The starting design is a nanobody (VHH) that sits against several strands and a loop of its target, a DUF4325 domain-containing protein from Sphingobacteriaceae. Nothing here rests on measurement; every structure and every effect is predicted.

Target sequence: MQEQTIIKVNLSDGDKLSLYKELVQNLDKITALLVGYHFKSRGRVINVSVIESSVEFIKPLMATFMVQYTIGQFNACADVDFTEAATMEMLVDINLEKAEAVITGEYIPEREPDEF

Starting binder: QVQLVESGGGSVQAGGSLRLSCAASGNTSDILYLGWFRQGPGKEREGVASIRHGIGITYYTDSVKGRFTISQDNAKNTIYLQMNSLKPEDTAMYFCAGRTIIGRNKLDEGLYDYWGRGTQVTVSS

Folding the sequences together gives this model.
């Protein structure tokens, strides 16, 4: 499985700081993307942040970055029962004409029984 | 088109060291990860180590942690595998591989599109 989202961006080309700021402004959509990976396991996604130093252009309109976050499991008394630190590498594909970027999370292949 | 060329293989006694190199050429701008895979006699090919191009984050299979080090020289489009404390079970054909996609398992050979021809490493007891 692989989750995607589209964000609205106002970018000039090739500027790491500008891309970082746009990513931070869209943390709600990045968080929703991460929820897609943990929804079925009932893990709550909290404390999402973009690692600024990880933002890197590989092409003029394509970049990668890392997010760090926590997966929390909470009991009925609202105490934290278990937390786990997590990271996700993401790809950003920028379309300047549309003022949009497509953010793609990691691909996680489904395991088939015959692949052993 | 990407070309991957391994070098540095050979024979060594157990406890010894070798350093493998993999030179990448062609349209390498889409490569996100470069890595080393190996196939021993009568075994399936397995991931050994991978490195994120540019950022340099590394991943290792458990059996080589603490003994093998992957590194990169981006100016030369080259990755290295420093193999220390070699054991007979490290005997294998070692392949360099490259991938262009974001994926969870950084050592899943099914996500790698580009492959070198391999270099033989033989560790004698």
């Amino acid at each position: 499985m692989q989750e995607q989202t589209i964000i609205k961006v106002n970018l000039s080309d090739g500027d790491k700081l500008s891309l970082y700021k746009e990513l931070v402004q869209n943390l709600d959509k990045i968080t929703a993307l991460l929820v897609g990976y943990h929804f079925k396991s009932r893990g709550r996604v909290i404390n999402v942040s973009v690692i600024e130093s990880s933002v890197e252009f590989i092409k003029p309109l394509m970049a990668t970055f890392m997010v760090q976050y926590t997966i929390g499991q909470f009991n009925a008394c609202a105490d934290v029962d278990f937390t786990e630190a997590a990271t996700m590498e993401m790809l950003v594909d920028i379309n300047l004409e549309k003022a949009e970027a497509v953010i793609t999370g990691e691909y996680i292949p489904e395991r088939e029984p015959d692949e052993f | 088109q990407v070309q991957l060329v391994e070098s540095g293989g050979g024979s060594v006694q157990a406890g010894g060291s070798l350093r493998l190199s993999c030179a990448a050429s062609g349209n390498t701008s889409d490569i996100l990860y470069l890595g080393w895979f190996r196939q021993g006699p009568g075994k399936e090919r397995e991931g050994v180590a991978s490195i994120r191009h540019g950022i340099g984050i590394t991943y290792y299979t458990d059996s080589v942690k603490g003994r093998f080090t992957i590194s990169q020289d981006n100016a030369k489009n080259t990755i290295y595998l420093q193999m220390n404390s070699l054991k007979p079970e490290d005997t294998a054909m070692y392949f360099c591989a490259g991938r262009t996609i974001i994926g969870r398992n950084k050592l899943d050979e099914g996500l790698y599109d580009y492959w070198g021809r391999g270099t033989q490493v033989t560790v004698s007891s």

Numbering is sequential along each chain, with no antibody scheme applied. In the binder's CDR1, Asp30 forms a salt bridge with target Lys59, and Tyr33 hydrogen-bonds to target Glu89. In CDR2, Arg52 engages target Thr64 and Glu89, while Ile55 rests against target Glu56. In CDR3, Ile102 and Arg104 pair backbone to backbone with target Tyr107, Arg104 and Lys106 form salt bridges with target Glu106, and Leu111 leans on target Tyr107. Each mutant is made from, and compared with, the best design so far, called the template.

Does Gly103Asn impair binding to the target?

Result: Yes, predicted binding is severely impaired. This CDR3 glycine only grazes target Glu106 and Tyr107, yet with asparagine the binder cannot be placed reliably. A polar side chain may disturb the backbone pairing on either side. The template is unchanged.

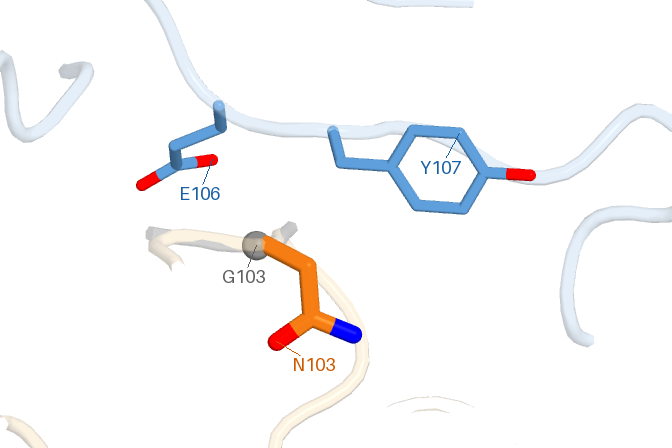
Gly103Asn beside target Glu106 and Tyr107, with the old residue gray, the new one orange and the target's residues blue. The close-ups each come from a single predicted structure, whose polar contacts are dashed; the description keeps to bonds found in a majority of the models.

Is the Ile102Leu, Gly103Ile mutant worth synthesizing if the goal is tighter binding?

Result: Yes, it is predicted to bind better. Leu102 keeps the isoleucine's contacts with target Glu89, Glu106 and Tyr107 and also reaches Met90 and Leu91, while Ile103 remains peripheral. Binder Ile101 and Leu111 gain contacts with target Tyr107 and Pro109, respectively, although binder Tyr33 and Lys106 lose their bonds to Glu89. The added nonpolar contact may outweigh those losses, but neither mutation can be credited alone. Both enter the template.

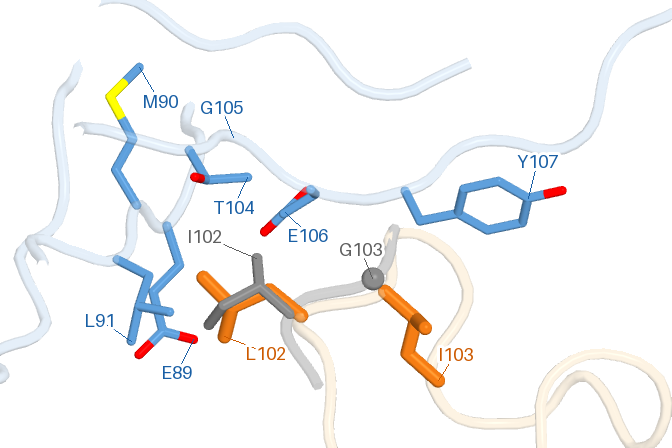
Ile102Leu and Gly103Ile among target Glu89, Met90, Leu91, Glu106 and Tyr107.

Does Ser29Leu with Ile55Arg strengthen the binder's hold on the target?

Result: No, predicted binding stays roughly where it was. In CDR1, Leu29 gives up the serine's faint contact with target Lys59. Arg55 replaces simple packing against target Glu56 with salt bridges to Glu56 and Glu89 and hydrogen bonds to target Ser54 and Thr64. The cost of taking charges out of water may cancel the gain. Neither mutation is kept.

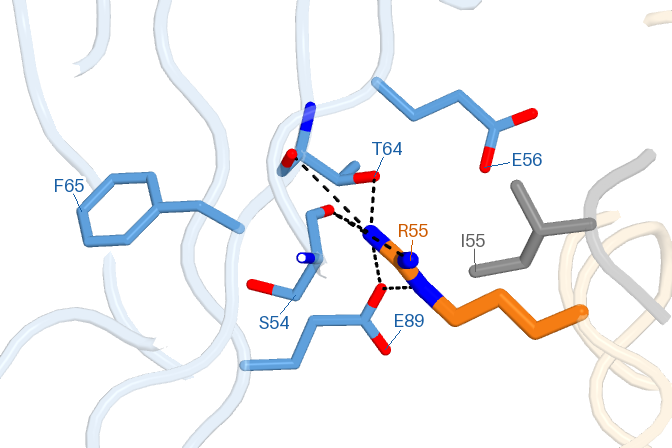
Ile55Arg with target Ser54, Glu56, Thr64 and Glu89.

Does Arg104Leu damage binding to the target?

Result: It does; predicted binding suffers greatly. Besides its salt bridge and backbone pairing, binder Arg104 hydrogen-bonds to the backbone of target Thr87 and lies against Ile108. The mutant has no dependable binding mode, suggesting that a nonpolar side chain cannot replace the arginine's long reach and charged tip. Arg104 stays.

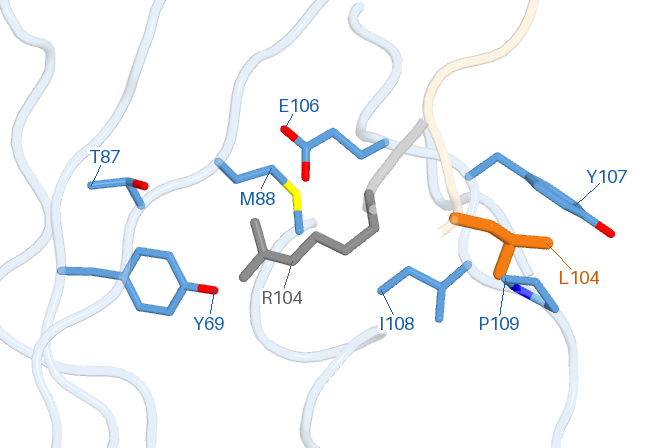
Arg104Leu, overlaid on the template's pose, near target Thr87, Glu106, Tyr107 and Ile108.

Would Leu32Ile with Arg104His improve, impair or maintain binding?

Result: It is expected to impair binding heavily. In the template, Leu32 of CDR1 just brushes target Ile58, whereas Arg104 spans target Thr87, Glu106 and Ile108. No convincing complex emerges for the mutant. The shorter, mostly neutral histidine is the likelier cause, though the effects are not separated. The template stands.

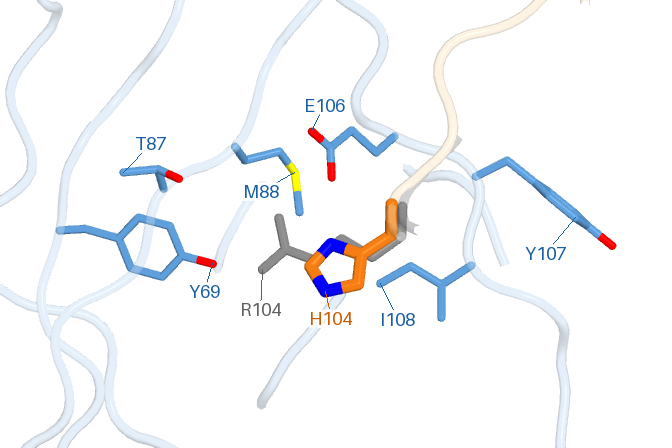
Arg104His with target Thr87, Glu106, Tyr107 and Ile108.

Does Tyr33His with Arg52His weaken binding?

Result: No, it greatly strengthens predicted binding. His33 hydrogen-bonds to target Glu89, which the template's tyrosine hardly reaches. His52 gives up the arginine's salt bridge with Glu89 but keeps the hydrogen bond to target Thr64 and settles against that residue. Nearby, binder Tyr59 gains a hydrogen bond to Glu89, and binder Ile55 and Ile57 meet target Ser54 and Met66, respectively. Smaller side chains plausibly let CDR2 sit closer. The credit belongs to the pair, and both join the template.

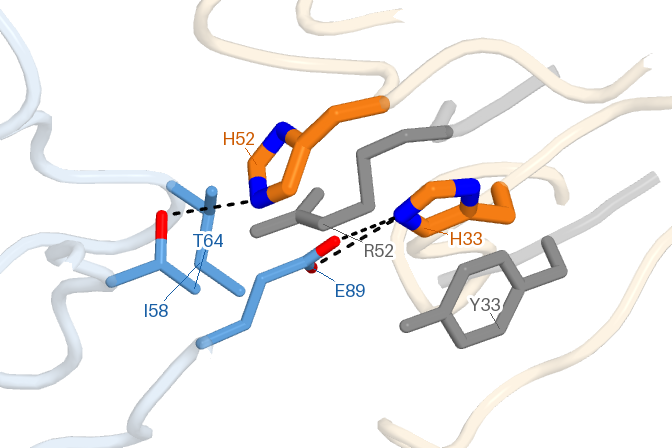
Tyr33His and Arg52His beside target Ile58, Thr64 and Glu89.

Does Ile101His impair binding to the target?

Result: Yes, modelled binding is impaired. In CDR3, Ile101 lightly touches target Tyr107, while histidine finds no lasting partner. The hydrogen bond from binder Tyr59 to target Glu89 also disappears, so the effect may be indirect. Ile101 is retained.

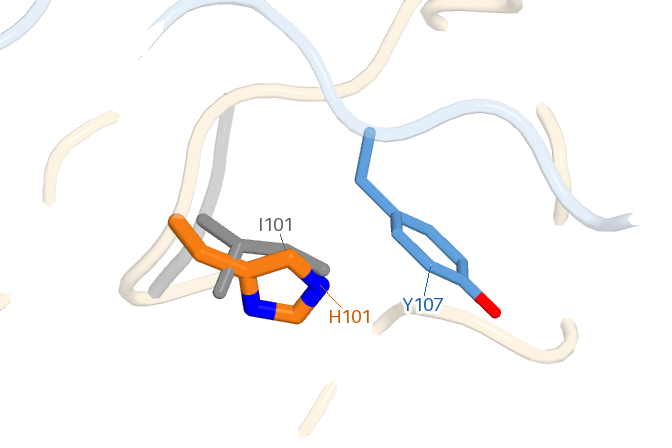
Ile101His next to target Tyr107.

Is the Tyr112Phe mutant worth making for tighter binding?

Result: No, it is predicted to bind much worse. Neither ring at this CDR3 position stays in contact with the target. Even so, binder Tyr59 loses its hydrogen bond to target Glu89, and binder Leu111 leaves target Pro109. Direct contacts do not explain the drop; the hydroxyl may help hold CDR3 in shape. The template keeps tyrosine.

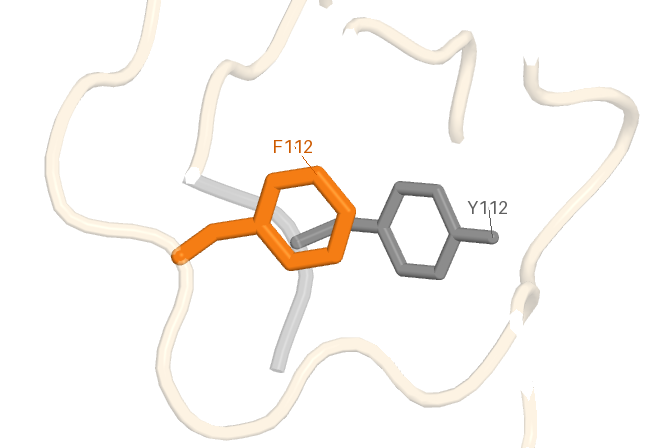
Tyr112Phe, with no target residue near enough to be drawn.

Does Gly54Ser with Leu111Ser strengthen how the binder holds on?

Result: No, computed binding gets far weaker. Gly54 in CDR2 merely skims target Glu56, but Leu111 covers target Tyr107 and Pro109. The mutant's placement is uncertain. A small polar serine probably makes a poor cover for those rings, although Gly54Ser could contribute. Both mutations are dropped.

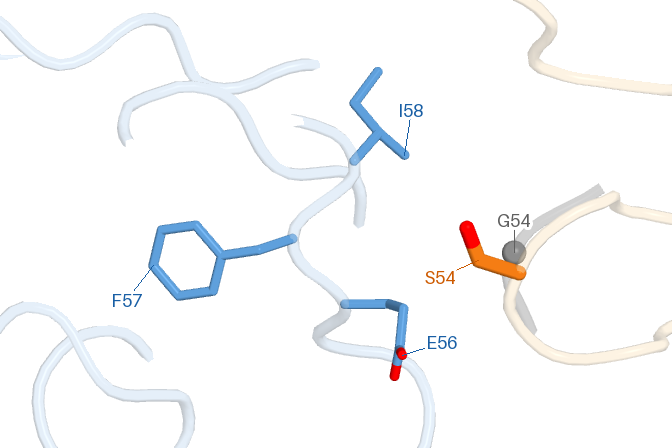
Gly54Ser near target Glu56, Phe57 and Ile58.

Is binding damaged by His52Arg with Ile55Leu?

Result: It is; predicted binding suffers badly. Arg52 keeps the hydrogen bond to target Thr64 and regains its salt bridge with Glu89, but binder His33 and Tyr59 lose their hydrogen bonds to that glutamate. Leu55 sits more loosely against target Ser54 and Glu56 than isoleucine does. Arginine may displace better partners from Glu89, though leucine may share the blame. The template is unchanged.

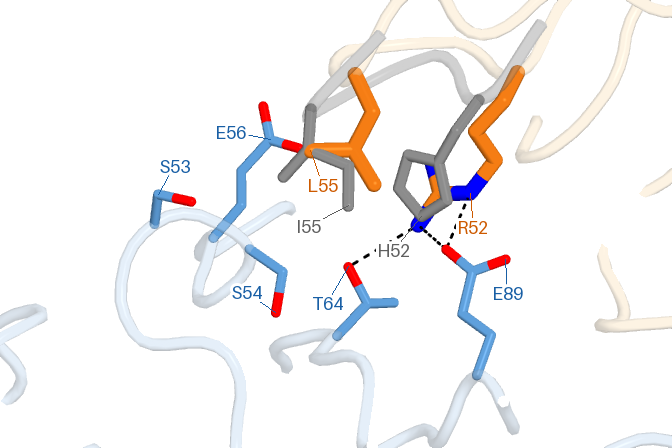
His52Arg and Ile55Leu with target Ser54, Glu56, Thr64 and Glu89.

Is Gly54Tyr likely to improve, impair or maintain binding?

Result: It is predicted to improve binding. Where glycine scarcely meets target Glu56, the tyrosine lies against both Glu56 and Ile58, apparently covering unused surface. Binder Ile55 shifts from target Glu56 to Thr64, while binder Leu32 and His52 gain packing with target Leu91 and Glu89, respectively. Tyr54 becomes part of the template.

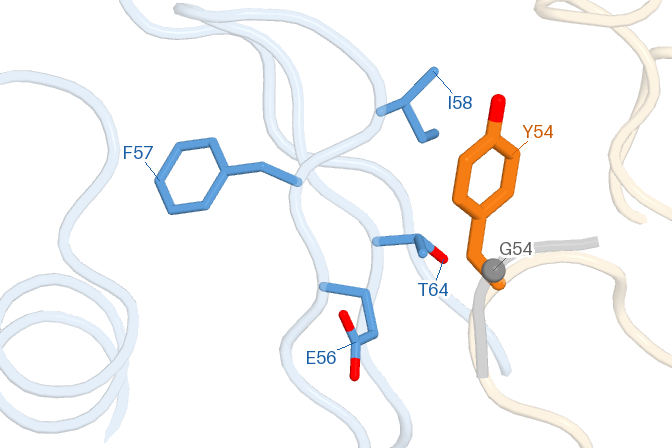
Gly54Tyr beside target Glu56, Phe57, Ile58 and Thr64.

Does Leu32Tyr with Arg104Val weaken binding?

Result: Yes, it is predicted to. Tyr32 contacts target Ile58 and Leu91, as leucine does. Val104 keeps the backbone pairing with target Tyr107 and the contact with Ile108, but loses the salt bridge to Glu106 and the hydrogen bond to Thr87. Those polar losses are a plausible cause, although valine is not tested alone. Neither mutation is carried forward.

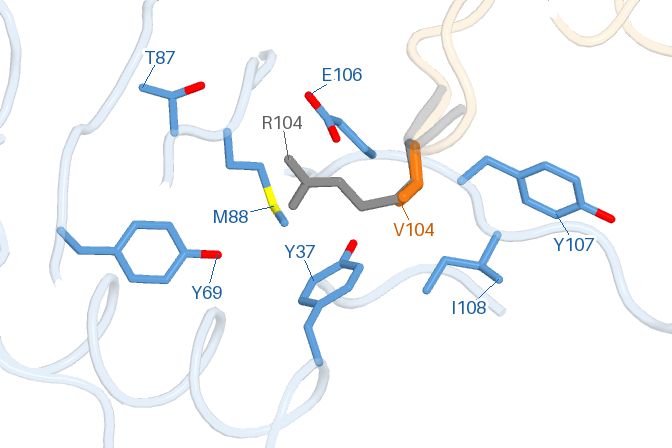
Arg104Val among target Thr87, Glu106, Tyr107 and Ile108.

Does Asp30Asn with His52Arg impair binding to the target?

Result: Yes, modelled binding is sharply impaired, and no trustworthy pose remains. Asparagine lacks the charge that pairs binder Asp30 with target Lys59, and arginine may crowd the space where His52 fits against target Thr64 and Glu89. Either change could be responsible, and the template takes neither.

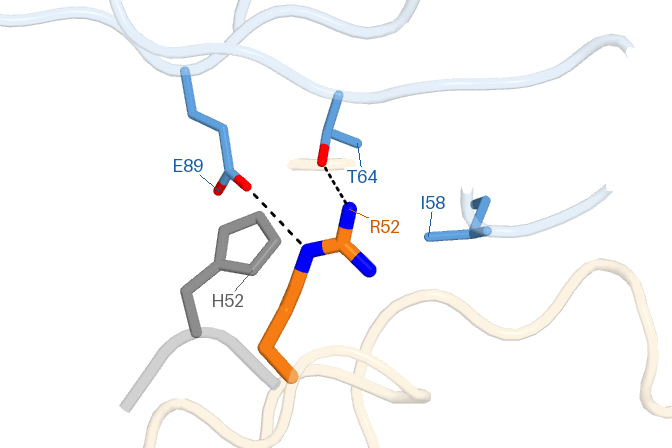
His52Arg near target Ile58, Thr64 and Glu89.

For tighter binding, is the Arg104Glu, Leu111Gln mutant worth synthesizing?

Result: No, it is expected to bind far worse, with no clear position on the target. Glutamate would face target Glu106 with a like charge where arginine forms a salt bridge. Glutamine would bring a polar group to the leucine's place on target Tyr107 and Pro109. Both seem poor matches, and both are discarded.

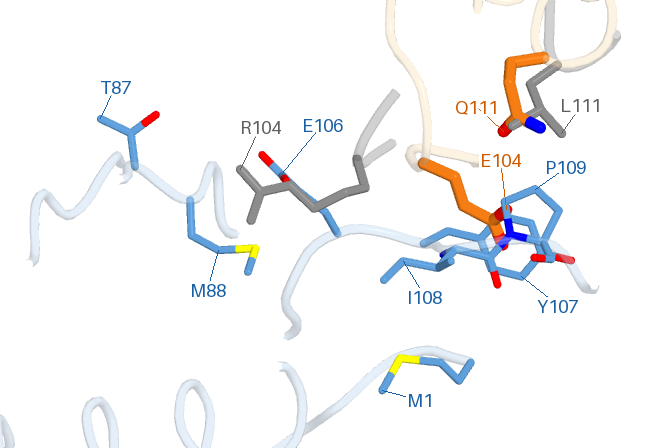
Arg104Glu and Leu111Gln, overlaid on the template's pose, with target Glu106, Tyr107, Ile108 and Pro109.

Does Ser29Asn with Leu102Gln tighten the binder's grip?

Result: No, predicted binding gets much weaker. Binder residue 29 only brushes target Ile58 either way. Gln102 adds hydrogen bonds to the backbone of target Thr104 and Gly105 but loses the leucine's contact with Met90. At target Glu89, binder His52 and Lys106 gain polar contacts while Tyr59 lets go. The new bonds seem not to repay placing an amide in a partly nonpolar site. The template stands.

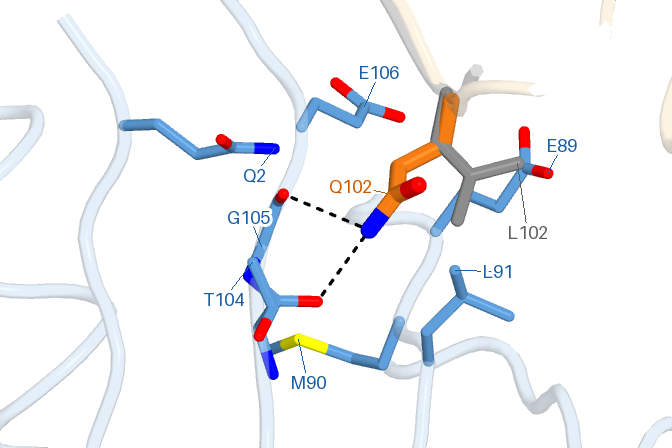
Leu102Gln among target Glu89, Met90, Leu91, Thr104 and Gly105.

Does Ile103Leu with Arg104Thr damage binding?

Result: It does; computed binding suffers. Leu103 meets target Tyr107 and Pro109 more fully than isoleucine, but binder Leu111 loses Pro109. Binder Thr104 keeps the backbone pairing and the contact with target Ile108, yet offers Glu106 only a hydrogen bond and no longer bonds to Thr87. The missing salt bridge may again matter, though the mutations are not separated. Neither is adopted.

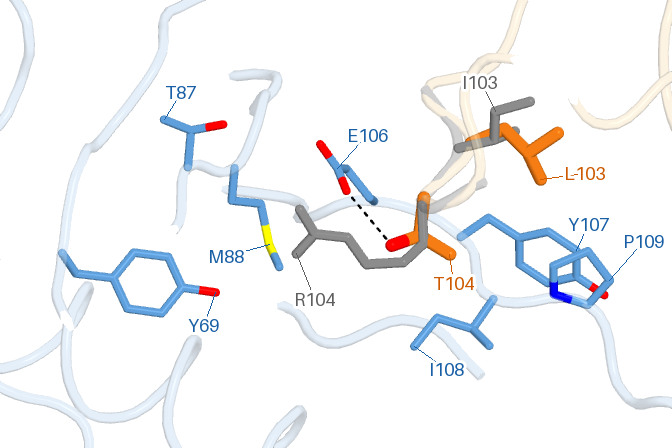
Ile103Leu and Arg104Thr with target Thr87, Glu106, Tyr107, Ile108 and Pro109.

Would Ile55Leu with Ile103Phe improve, impair or maintain binding?

Result: It is predicted to impair binding greatly. Leu55 keeps target Ser54 and Thr64 but trades Phe65 for Glu56, and Phe103 presses on target Tyr107, which isoleucine only grazes. Binder Lys106 replaces Tyr59 in packing against target Glu89. These modest shifts do not explain so large a loss. Both isoleucines remain.

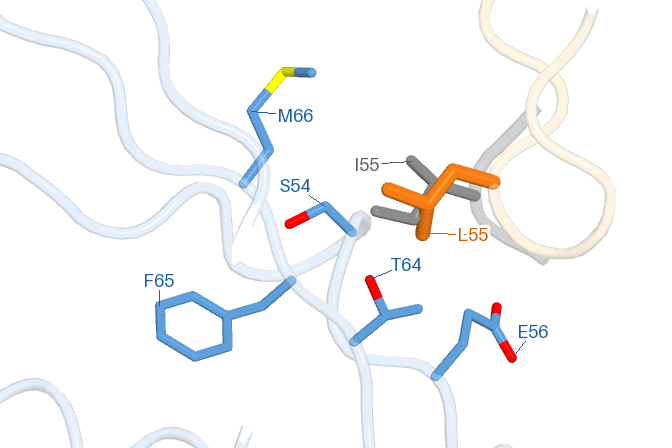
Ile55Leu beside target Ser54, Glu56, Thr64 and Phe65.

Does Leu102Tyr weaken binding?

Result: Yes, predicted binding weakens drastically. Binder Leu102 nestles among target Glu89, Met90, Leu91 and Glu106, whereas the tyrosine mutant finds no reliable fit. The ring is probably too large for the site. Leucine is kept.

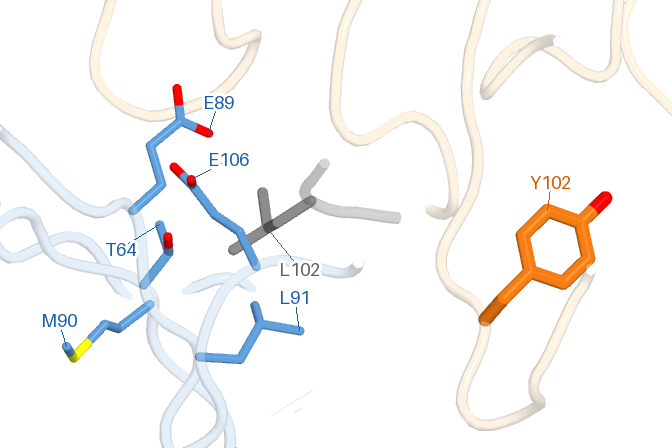
Leu102Tyr, overlaid on the template's pose, near target Glu89, Met90, Leu91 and Glu106.

The best design overall carries Tyr33His, Arg52His, Gly54Tyr, Ile102Leu and Gly103Ile. It is predicted to bind far better than the starting design, and its interface is modelled with confidence.

Final binder: QVQLVESGGGSVQAGGSLRLSCAASGNTSDILHLGWFRQGPGKEREGVASIHHYIGITYYTDSVKGRFTISQDNAKNTIYLQMNSLKPEDTAMYFCAGRTILIRNKLDEGLYDYWGRGTQVTVSS

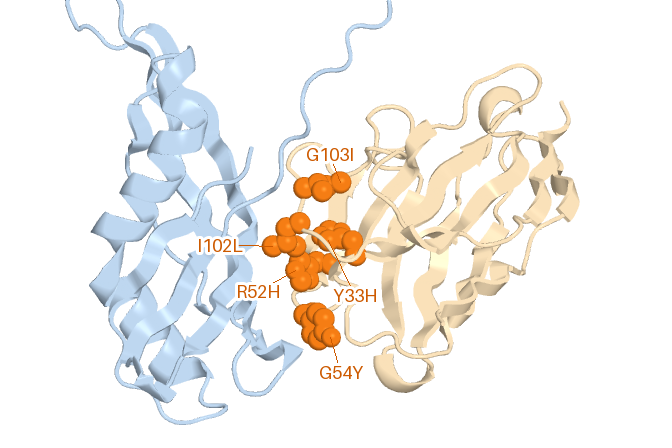
The final complex, with the target pale blue, the binder pale orange and the side chains that differ from the start as orange spheres.

Against this target, the predictions favor a CDR3 that pairs its backbone with target Tyr107 through binder positions 102 and 104. Position 102 suits a medium-sized nonpolar side chain, with leucine reaching target Met90 and Leu91. Position 104 favors arginine, which links target Glu106 to the backbone of Thr87; every mutant that replaces it fares worse. Binder Leu111 covers target Tyr107 and Pro109, and binder Lys106 adds positive charge beside Glu106.

Around target Glu89 and Thr64, the predictions favor the hydrogen-bonding rings of binder His33, His52 and Tyr59. Packing from binder Leu32, Tyr54, Ile55 and Ile57 surrounds that polar center, and binder Asp30 pairs with target Lys59, though several of these positions are never tested alone.

The predictions disfavor a bulky or polar residue at binder position 102, asparagine at 103, polar replacements at 111 and a return to arginine at 52 beside His33, with the caution that much of this comes from paired mutations. They also favor keeping binder Ile101 and Tyr112, which have little or no direct contact with the target. Extra salt bridges or hydrogen bonds do not by themselves bring better predicted binding.